The target is a transmembrane transcriptional regulator (anti-sigma factor) from Burkholderiales, possibly just one domain of it.

Target sequence: MSLARSAAIAHAVYTPEVRHPVEVGAEQETHLVQWLSKRLGTALQPPALSPLGFQLIGGRLLPGDGDGPVAQFMYEDGKGQRLTLYVAKERAGKQETAFRYTQEKDLGDLGVFYWIDGQLGYALSANLPRQELGKIAKAVYAQLDQPR

Starting binder: DRERDRRIERALRRRADLIRRLRRRGELSLSGIADFALNVFVAEGVVDLGVALRHMRRLARLLGLEDPATAARFQAEFTRHFERISAEREAAAQ

Computed backbone of the complex, before any changes:
């Protein structure tokens, strides 16, 4: 199953839960970041998306689709719109890609921007217009660019 | 307890149709359903495996997973995820 499809399914399954949408809340961000970084075996930082109207509300660990653990960071805007960043390990030898976009129509027309950068695949999912989601994807990419 | 059970049931019912569709398409495995369910139960404060299994069996009825072979596989996946998440939450608390 593709990176984008896996991310979209995780978004659809977990974002409607309003009481406890995340496993570790943003009030414990240092703990969340350390935990997820350890489980993925690389340093992760949830992007700061406040200038774009989205605040981190927390994250969770997902088992992945047999390719190892996956991190999901969840954000929310002032209207309760949720946005997720799905971070998965890619198989060795995968090449970096430009941003790609798909819309998952059977999941409520969910928009997904996704790309591969080094050993990690990223997918940003939300019910937002393509151009707005693309601006957020560029901001995410700029903050997650980790030289090494 | 009873109010917690009602909250758990509502959360699961809100996603039941989606979960059934994804399972039919082969896009959500019994393992994935178990992981989702466990996250709901833990979020509502279920920490005991016996209590979690009771809710898991109610979910199996809701999703039509009551065939004995399927139910056994679902329970096995659920128990495995329960043990994993319990260990990870304990480690993360350190």
């Amino acid at each position: 199953m593709s990176l984008a499809r896996s991310a979209a399914i995780a978004h659809a399954v977990y974002t409607p839960e309003v009481r406890h949408p995340v496993e570790v809340g943003a009030e414990q961000e240092t703990h969340l970041v350390q935990w997820l970084s350890k489980r993925l075996g690389t340093a992760l930082q949830p992007p700061a998306l406040s200038p774009l109207g989205f605040q981190l509300i927390g994250g969770r660990l997902l088992p992945g689709d047999g390719d190892g653990p996956v991190a999901q960071f969840m954000y929310e805007d002032g209207k309760g719109q949720r946005l997720t960043l799905y971070v998965a390990k890619e198989r060795a030898g995968k090449q970096e890609t430009a941003f790609r976009y798909t819309q998952e129509k059977d999941l409520g027309d969910l928009g997904v921007f996704y790309w591969i950068d080094g050993q990690l695949g990223y997918a940003l999912s939300a019910n937002l217009p393509r151009q707005e989601l693309g601006k957020i994807a560029k901001a995410v990419y700029a903050q997650l660019d980790q030289p090494r | 307890d009873r109010e917690r059970d009602r909250r758990i049931e509502r959360a699961l019912r809100r996603r039941a149709d989606l979960i059934r569709r994804l399972r039919r398409r082969g896009e959500l495995s019994l393992s994935g359903i178990a992981d989702f369910a466990l996250n709901v139960f833990v979020a509502e404060g279920v920490v005991d495996l016996g209590v979690a299994l009771r809710h898991m069996r109610r979910l199996a009825r809701l999703l039509g997973l009551e065939d004995p072979a399927t139910a056994a596989r679902f329970q096995a996946e659920f128990t495995r995820h329960f043990e994993r998440i319990s260990a990870e939450r304990e480690a993360a608390a350190q």

All structures and binding outcomes here are computed predictions, not measurements.

Round 1. What happens when the starting binder takes L22→I in helix 1 and E88→Q in helix 4?

Result: The variant is predicted to bind far more weakly, so the starting design remains the incumbent, the best so far. Originally, L22 rests against target I9 and E88 forms a salt bridge with target R39. Isoleucine branches closer to the backbone and glutamine has no charge, so either could disturb a contact, but the variant cannot be placed reliably on the target.

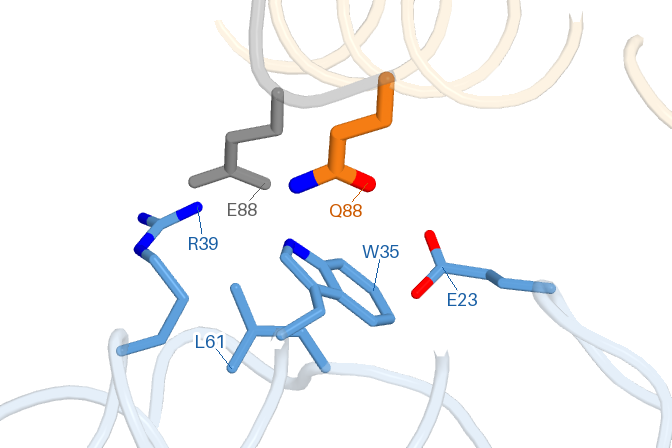
E88→Q near target E23, W35 and R39, with the old side chain gray, the new one orange and target residues blue. Each close-up shows one of several predicted models, with close polar atoms joined by dashes; the text counts only contacts that most of the models share.

Round 2. How do R15→H and L22→E, both in helix 1, fare?

Result: They rank far lower and are dropped. In the incumbent, R15 hydrogen-bonds to the backbone of target V13 and pairs with target E17. No dependable complex emerges for the variant. Histidine may fall short of those partners, and glutamate probably suits the hydrophobic target I9 poorly.

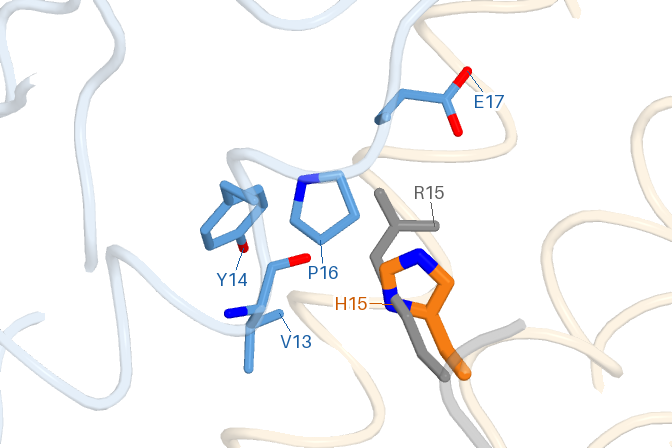
R15→H superimposed on the earlier design's pose, with target V13, P16 and E17.

Round 3. What does E44→Y do in helix 2?

Result: Predicted binding is essentially unchanged, and the incumbent stays. The salt bridge from E44 to target R19 disappears, while tyrosine only grazes target E17. This suggests that the bridge contributes little, as is common for charge pairs exposed to water.

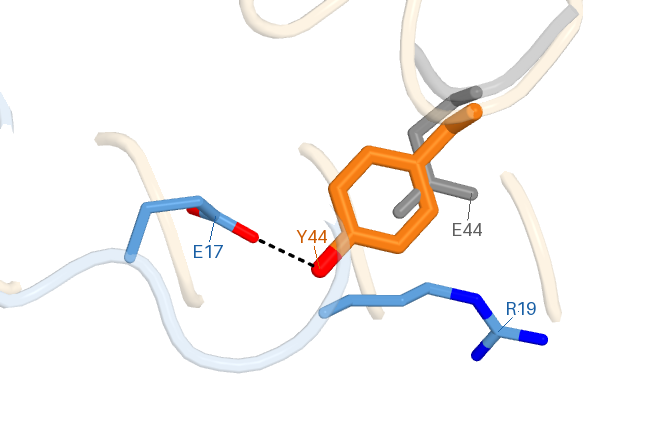
E44→Y beside target E17 and R19.

Round 4. What follows from D35→L in helix 2 with E83→R in helix 4?

Result: This design is predicted to bind far more tightly and becomes the incumbent. Position 35 exchanges a hydrogen bond to target Y14 for packing against target L62 and P63, and binder I85 gains contact with target E23. Covering a nonpolar patch with leucine is a plausible source of the gain. Position 83 has no lasting target contact before or after, but its charge reversal may contribute too.

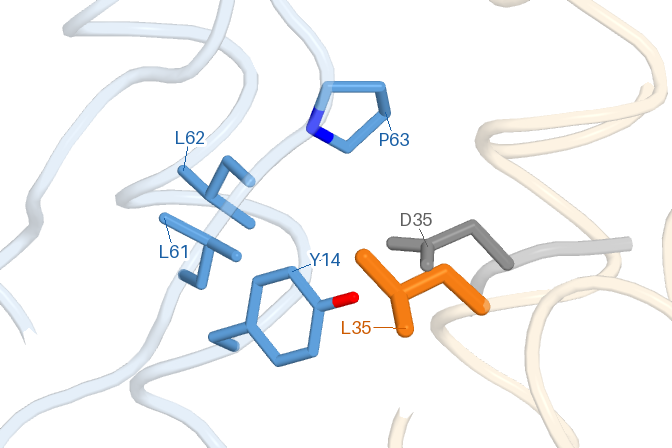
D35→L among target Y14, L62 and P63.

Round 5. Where does the binder rank with A43→K in helix 2 and E88→W in helix 4?

Result: It ranks lower, and neither substitution is kept. Position 43 leaves target H20 for target E17 and R19. Tryptophan lies against target V24, H31 and W35, but gives up the glutamate's hydrogen bond to target W35 and salt bridge to target R39. Helix 2 also rearranges its contacts around target Y14. The new packing apparently fails to repay the losses, though either substitution could be responsible.

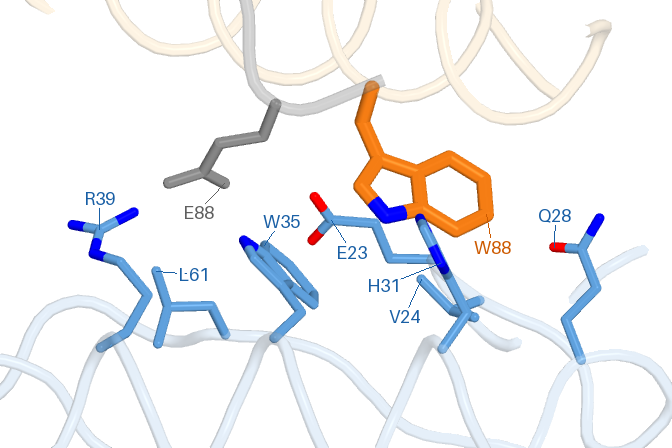
E88→W with target V24, H31, W35 and R39.

Round 6. What is the effect of R15→N in helix 1 plus A91→R in helix 4?

Result: The ranking is about level, so the incumbent stands. Asparagine loses the arginine's links to target V13 and E17 and only skims target P16, while R91 makes a faint new contact with target H31. Binder F36 and N39 lose contacts with target Y14 as G32 and L35 gain them. R15 thus seems dispensable here, unless the other changes compensate.

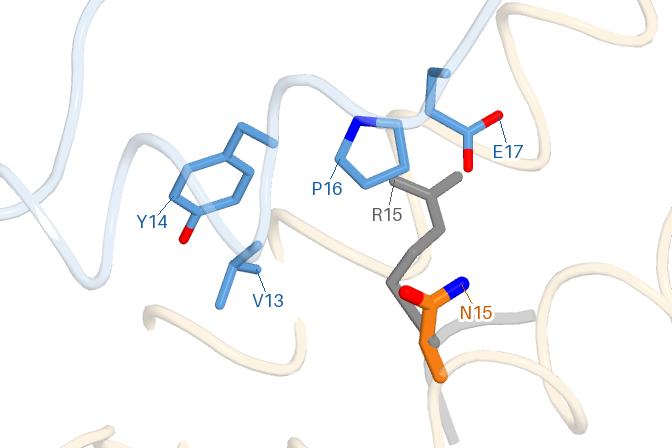
R15→N alongside target V13, P16 and E17.

Round 7. How does N39→Q in helix 2 affect the design?

Result: It is predicted to strengthen binding and is carried forward. Asparagine leans on target Y14 and hydrogen-bonds to target R60, whereas glutamine hydrogen-bonds to both E23 and R60 on the target's strands. The extra methylene probably lets the same amide group reach both partners. Because it comes alone, this substitution earns the credit.

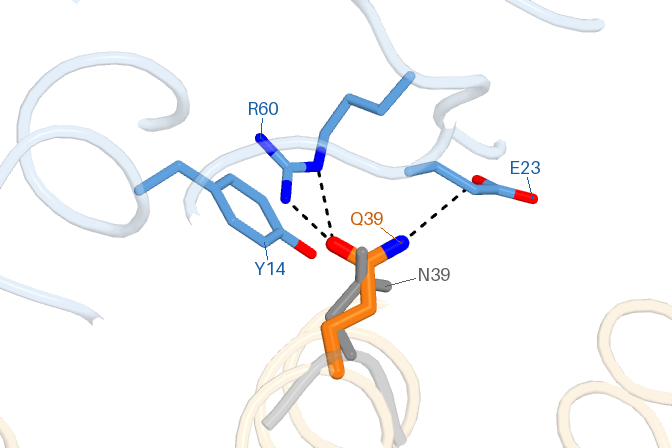
N39→Q near target Y14, E23 and R60.

Round 8. What comes of combining A11→R in helix 1 with G32→D in helix 2?

Result: The pair ranks higher, and both join the incumbent. Alanine has no persistent target contact, but the longer, positive arginine forms a salt bridge with target E17. Position 32 stays marginal, brushing target Y14 before and target Y14 and P63 afterward. The bridge is the more visible explanation, although replacing glycine might also steady the helix.

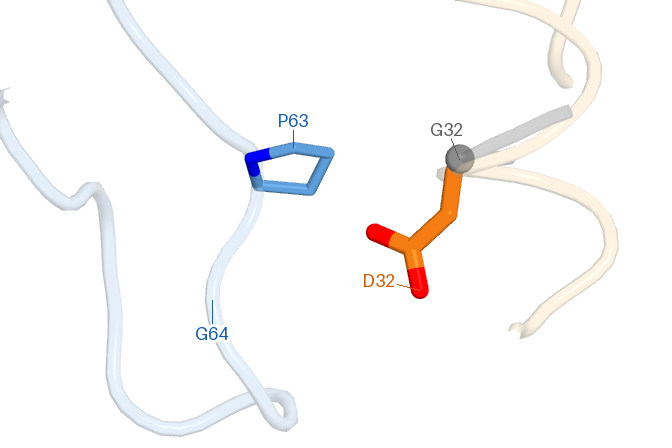
G32→D next to target P63 and G64.

Round 9. How do Q39→H in helix 2 and E88→R in helix 4 compare with the incumbent?

Result: They are expected to make little difference and are not adopted. Histidine settles against target Y14 and loses the hydrogen bonds to target E23 and R60. Arginine gives up the bridge to target R39 but pairs with target E23, whose charge the glutamate shared. It also hydrogen-bonds to target H31 and lies against target V24 and W35. A gain at 88 may offset a loss at 39, but neither is tested alone.

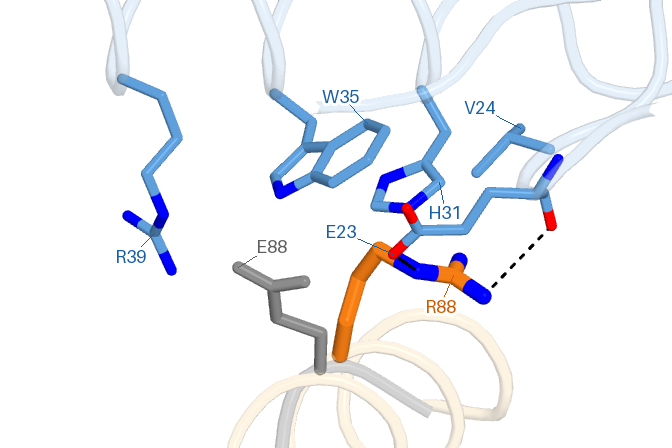
E88→R among target E23, H31, W35 and R39.

Round 10. What if helix 1 takes R11→S and helix 2 takes F36→K?

Result: Binding is predicted to weaken, and the incumbent is retained. Serine loses the salt bridge to target E17. Lysine forms its own bridge to that residue and, like phenylalanine, touches target V13 and Y14. Despite these contacts, a flexible charged chain may cover that surface less well than a ring, or the loss of R11 may be the cost.

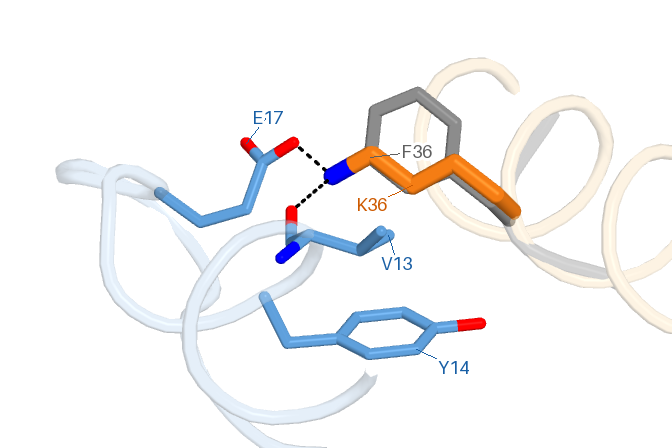
F36→K beside target V13, Y14 and E17.

Round 11. How does the design respond to R7→L in helix 1 and L35→S in helix 2?

Result: The pair is expected to hurt and is set aside. Leucine at 7 removes a positive charge near target R19 and makes no stable contact of its own. Serine at 35 still meets target P63 but no longer target L62. Since easing a repulsion should be favorable, the reduced nonpolar packing is the likelier cause, in keeping with round 4. Binder R84 also comes near the like-charged target R39.

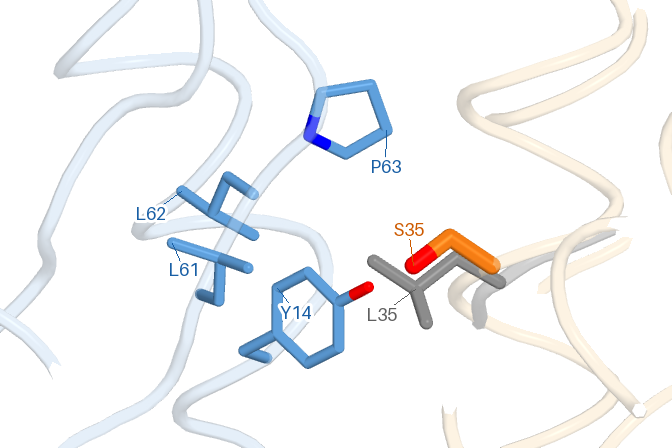
L35→S with target Y14, L62 and P63.

Round 12. What do Q39→V in helix 2 and H81→M in helix 4 bring?

Result: The variant ranks far lower and is discarded. Valine's side chain cannot make the glutamine's hydrogen bonds to target E23 and R60, and it is less suited to a helix. H81 has only a glancing contact with target P63, though it might matter to the binder's fold. With no trustworthy model of the complex, these remain inferences.

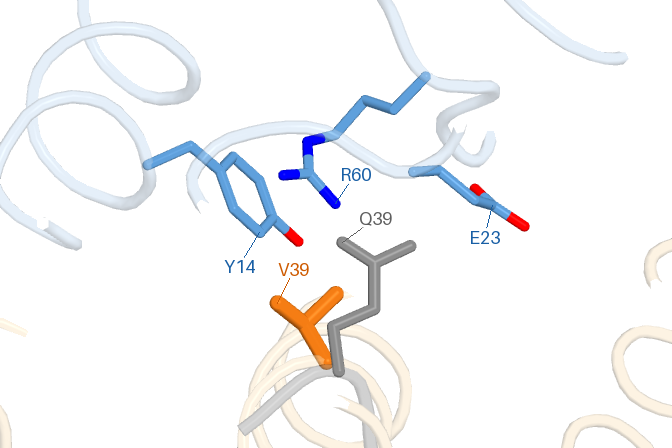
Q39→V near target Y14, E23 and R60.

Round 13. What is predicted for R15→L in helix 1 with E27→Y in the following loop?

Result: Far weaker binding is predicted, and the incumbent holds. E27 lies against target M1 and I9 and forms a salt bridge with target R5, while R15 bonds to the backbone of target A12 and V13 and pairs with target E17. The variant removes both charges, and its placement is uncertain. Round 6 tolerates losing R15, which casts some suspicion on position 27, though leucine at 15 may behave unlike asparagine.

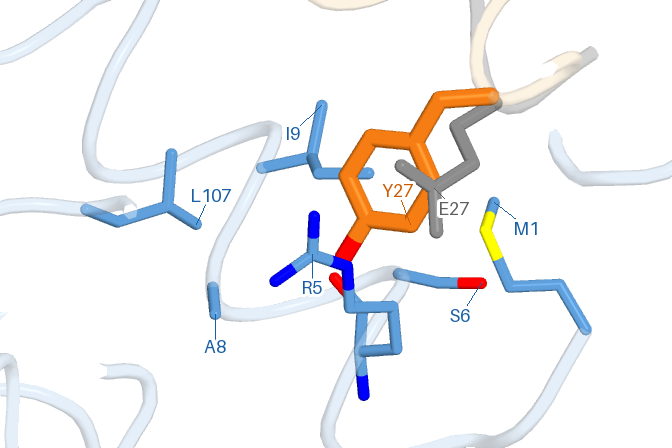
E27→Y overlaid on the earlier design's pose, with target M1, R5 and I9.

Round 14. Where do R11→E in helix 1 and F36→Y in helix 2 leave the design?

Result: It ranks far lower, so both are rejected. Glutamate touches target P16 and bonds to the backbone of target E17, but the salt bridge is gone. Tyrosine stays on target V13 and Y14 while losing the backbone hydrogen bond to the latter. Binder R15, S31 and R84 also lose contacts with target V13, P63 and L61, respectively. The reversed charge, the added hydroxyl or both may unsettle the wider interface.

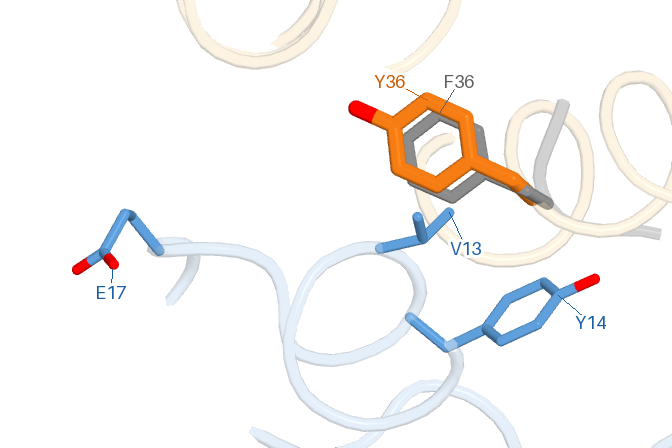
F36→Y alongside target V13, Y14 and E17.

Round 15. How does the binder fare with E27→R in the loop and R89→K in helix 4?

Result: It is predicted to bind far more weakly, and neither change survives. No reliable bound arrangement is found. R89 scarcely reaches target H20 and lysine preserves its charge, so the likelier culprit is position 27, where a partner for target R5 becomes a residue that would repel it.

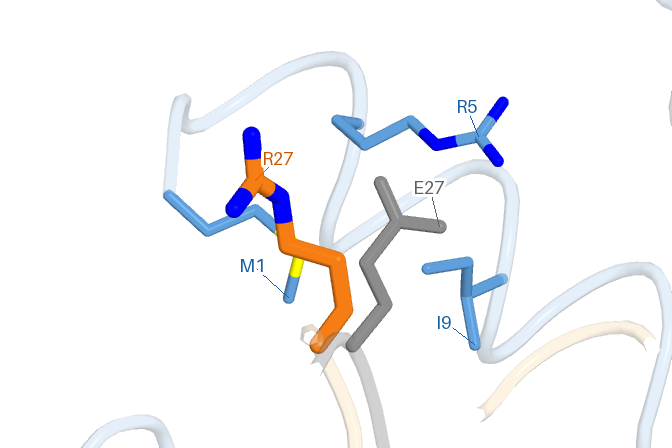
E27→R placed on the earlier design's pose, with target M1, R5 and I9.

Round 16. What happens with F36→R and A43→T, both in helix 2?

Result: They are expected to hurt greatly and are not kept. The binder sits differently on the target, with position 43 moving from target H20 to target M1. Arginine still touches target Y14 but leaves target V13, pairing with target E23 close to the positive target R60. The new contacts probably reflect a displaced binder, and either substitution could drive the shift.

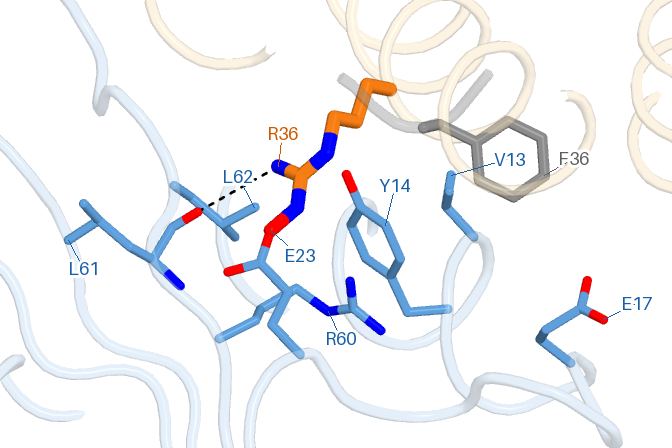
F36→R among target V13, Y14, E23 and R60.

Round 17. What does L22→H in helix 1 do on its own?

Result: It is predicted to weaken binding sharply, so leucine stays. The incumbent's L22 nestles against target I9, while the variant yields no credible complex. A flat, polar ring presumably cannot replace that hydrophobic fit. This suggests that position 22 could also account for rounds 1 and 2, with shape mattering as well as polarity.

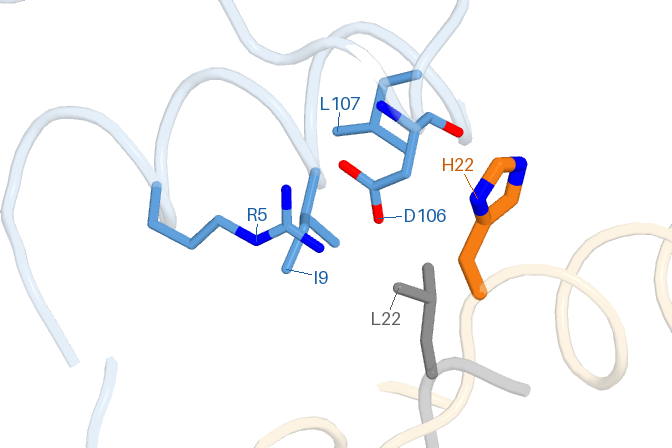
L22→H superimposed on the earlier design's pose, with target R5, I9, D106 and L107.

Round 18. What is the outcome of R89→M in helix 4?

Result: It ranks lower, leaving the incumbent in place. Arginine only brushes target H20, methionine has no consistent target contact, and binder A43 gains a backbone hydrogen bond to target H20. The contacts do not explain the decline.

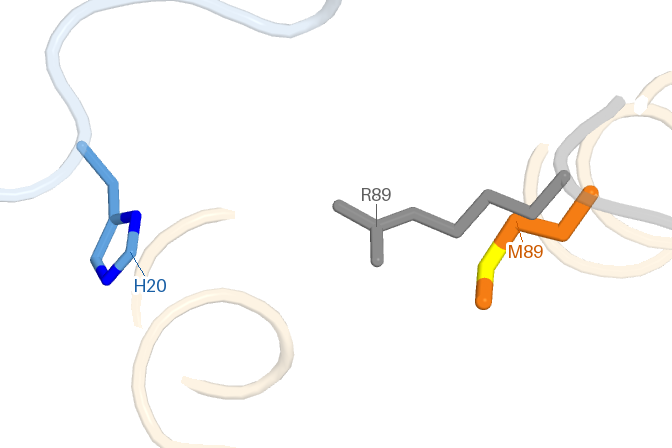
R89→M near target H20.

The best design overall is the incumbent from round 8. It carries A11→R, G32→D, D35→L, N39→Q and E83→R, has a confidently modelled interface, and is predicted to bind far more tightly than the start.

Final binder: DRERDRRIERRLRRRADLIRRLRRRGELSLSDIALFALQVFVAEGVVDLGVALRHMRRLARLLGLEDPATAARFQAEFTRHFRRISAEREAAAQ

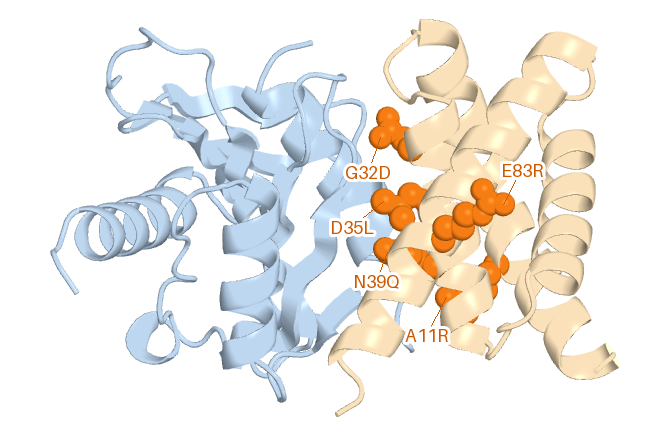
The whole final complex, with the target pale blue, the binder pale orange and side chains that differ from the start as orange spheres.

For this target, the predictions favor a binder with well-fitted hydrophobic side chains: leucine at 22 against target I9, leucine at 35 against target L62 and P63, and phenylalanine at 36 across target V13 and Y14. Around these, they favor glutamine at 39 to reach target E23 and R60, arginine at 11 for target E17, and glutamate at 27 for target R5. Single substitutions support L22, Q39 and, for unclear reasons, R89. The other preferences are inferred from paired changes.

Some positions look more forgiving. Binder position 44 accepts tyrosine, while asparagine at 15 and arginine at 88 each appear in a pair that holds its rank. At 88, the better-ranked designs have a charged side chain paired with target R39 or E23.

The predictions argue against polar replacements at 22 and 35, charged or hydroxyl-bearing ones at 36, valine at 39, and removing or reversing the charges at 11 and 27. An added contact is not enough in itself, and should be weighed against what the old side chain already provides.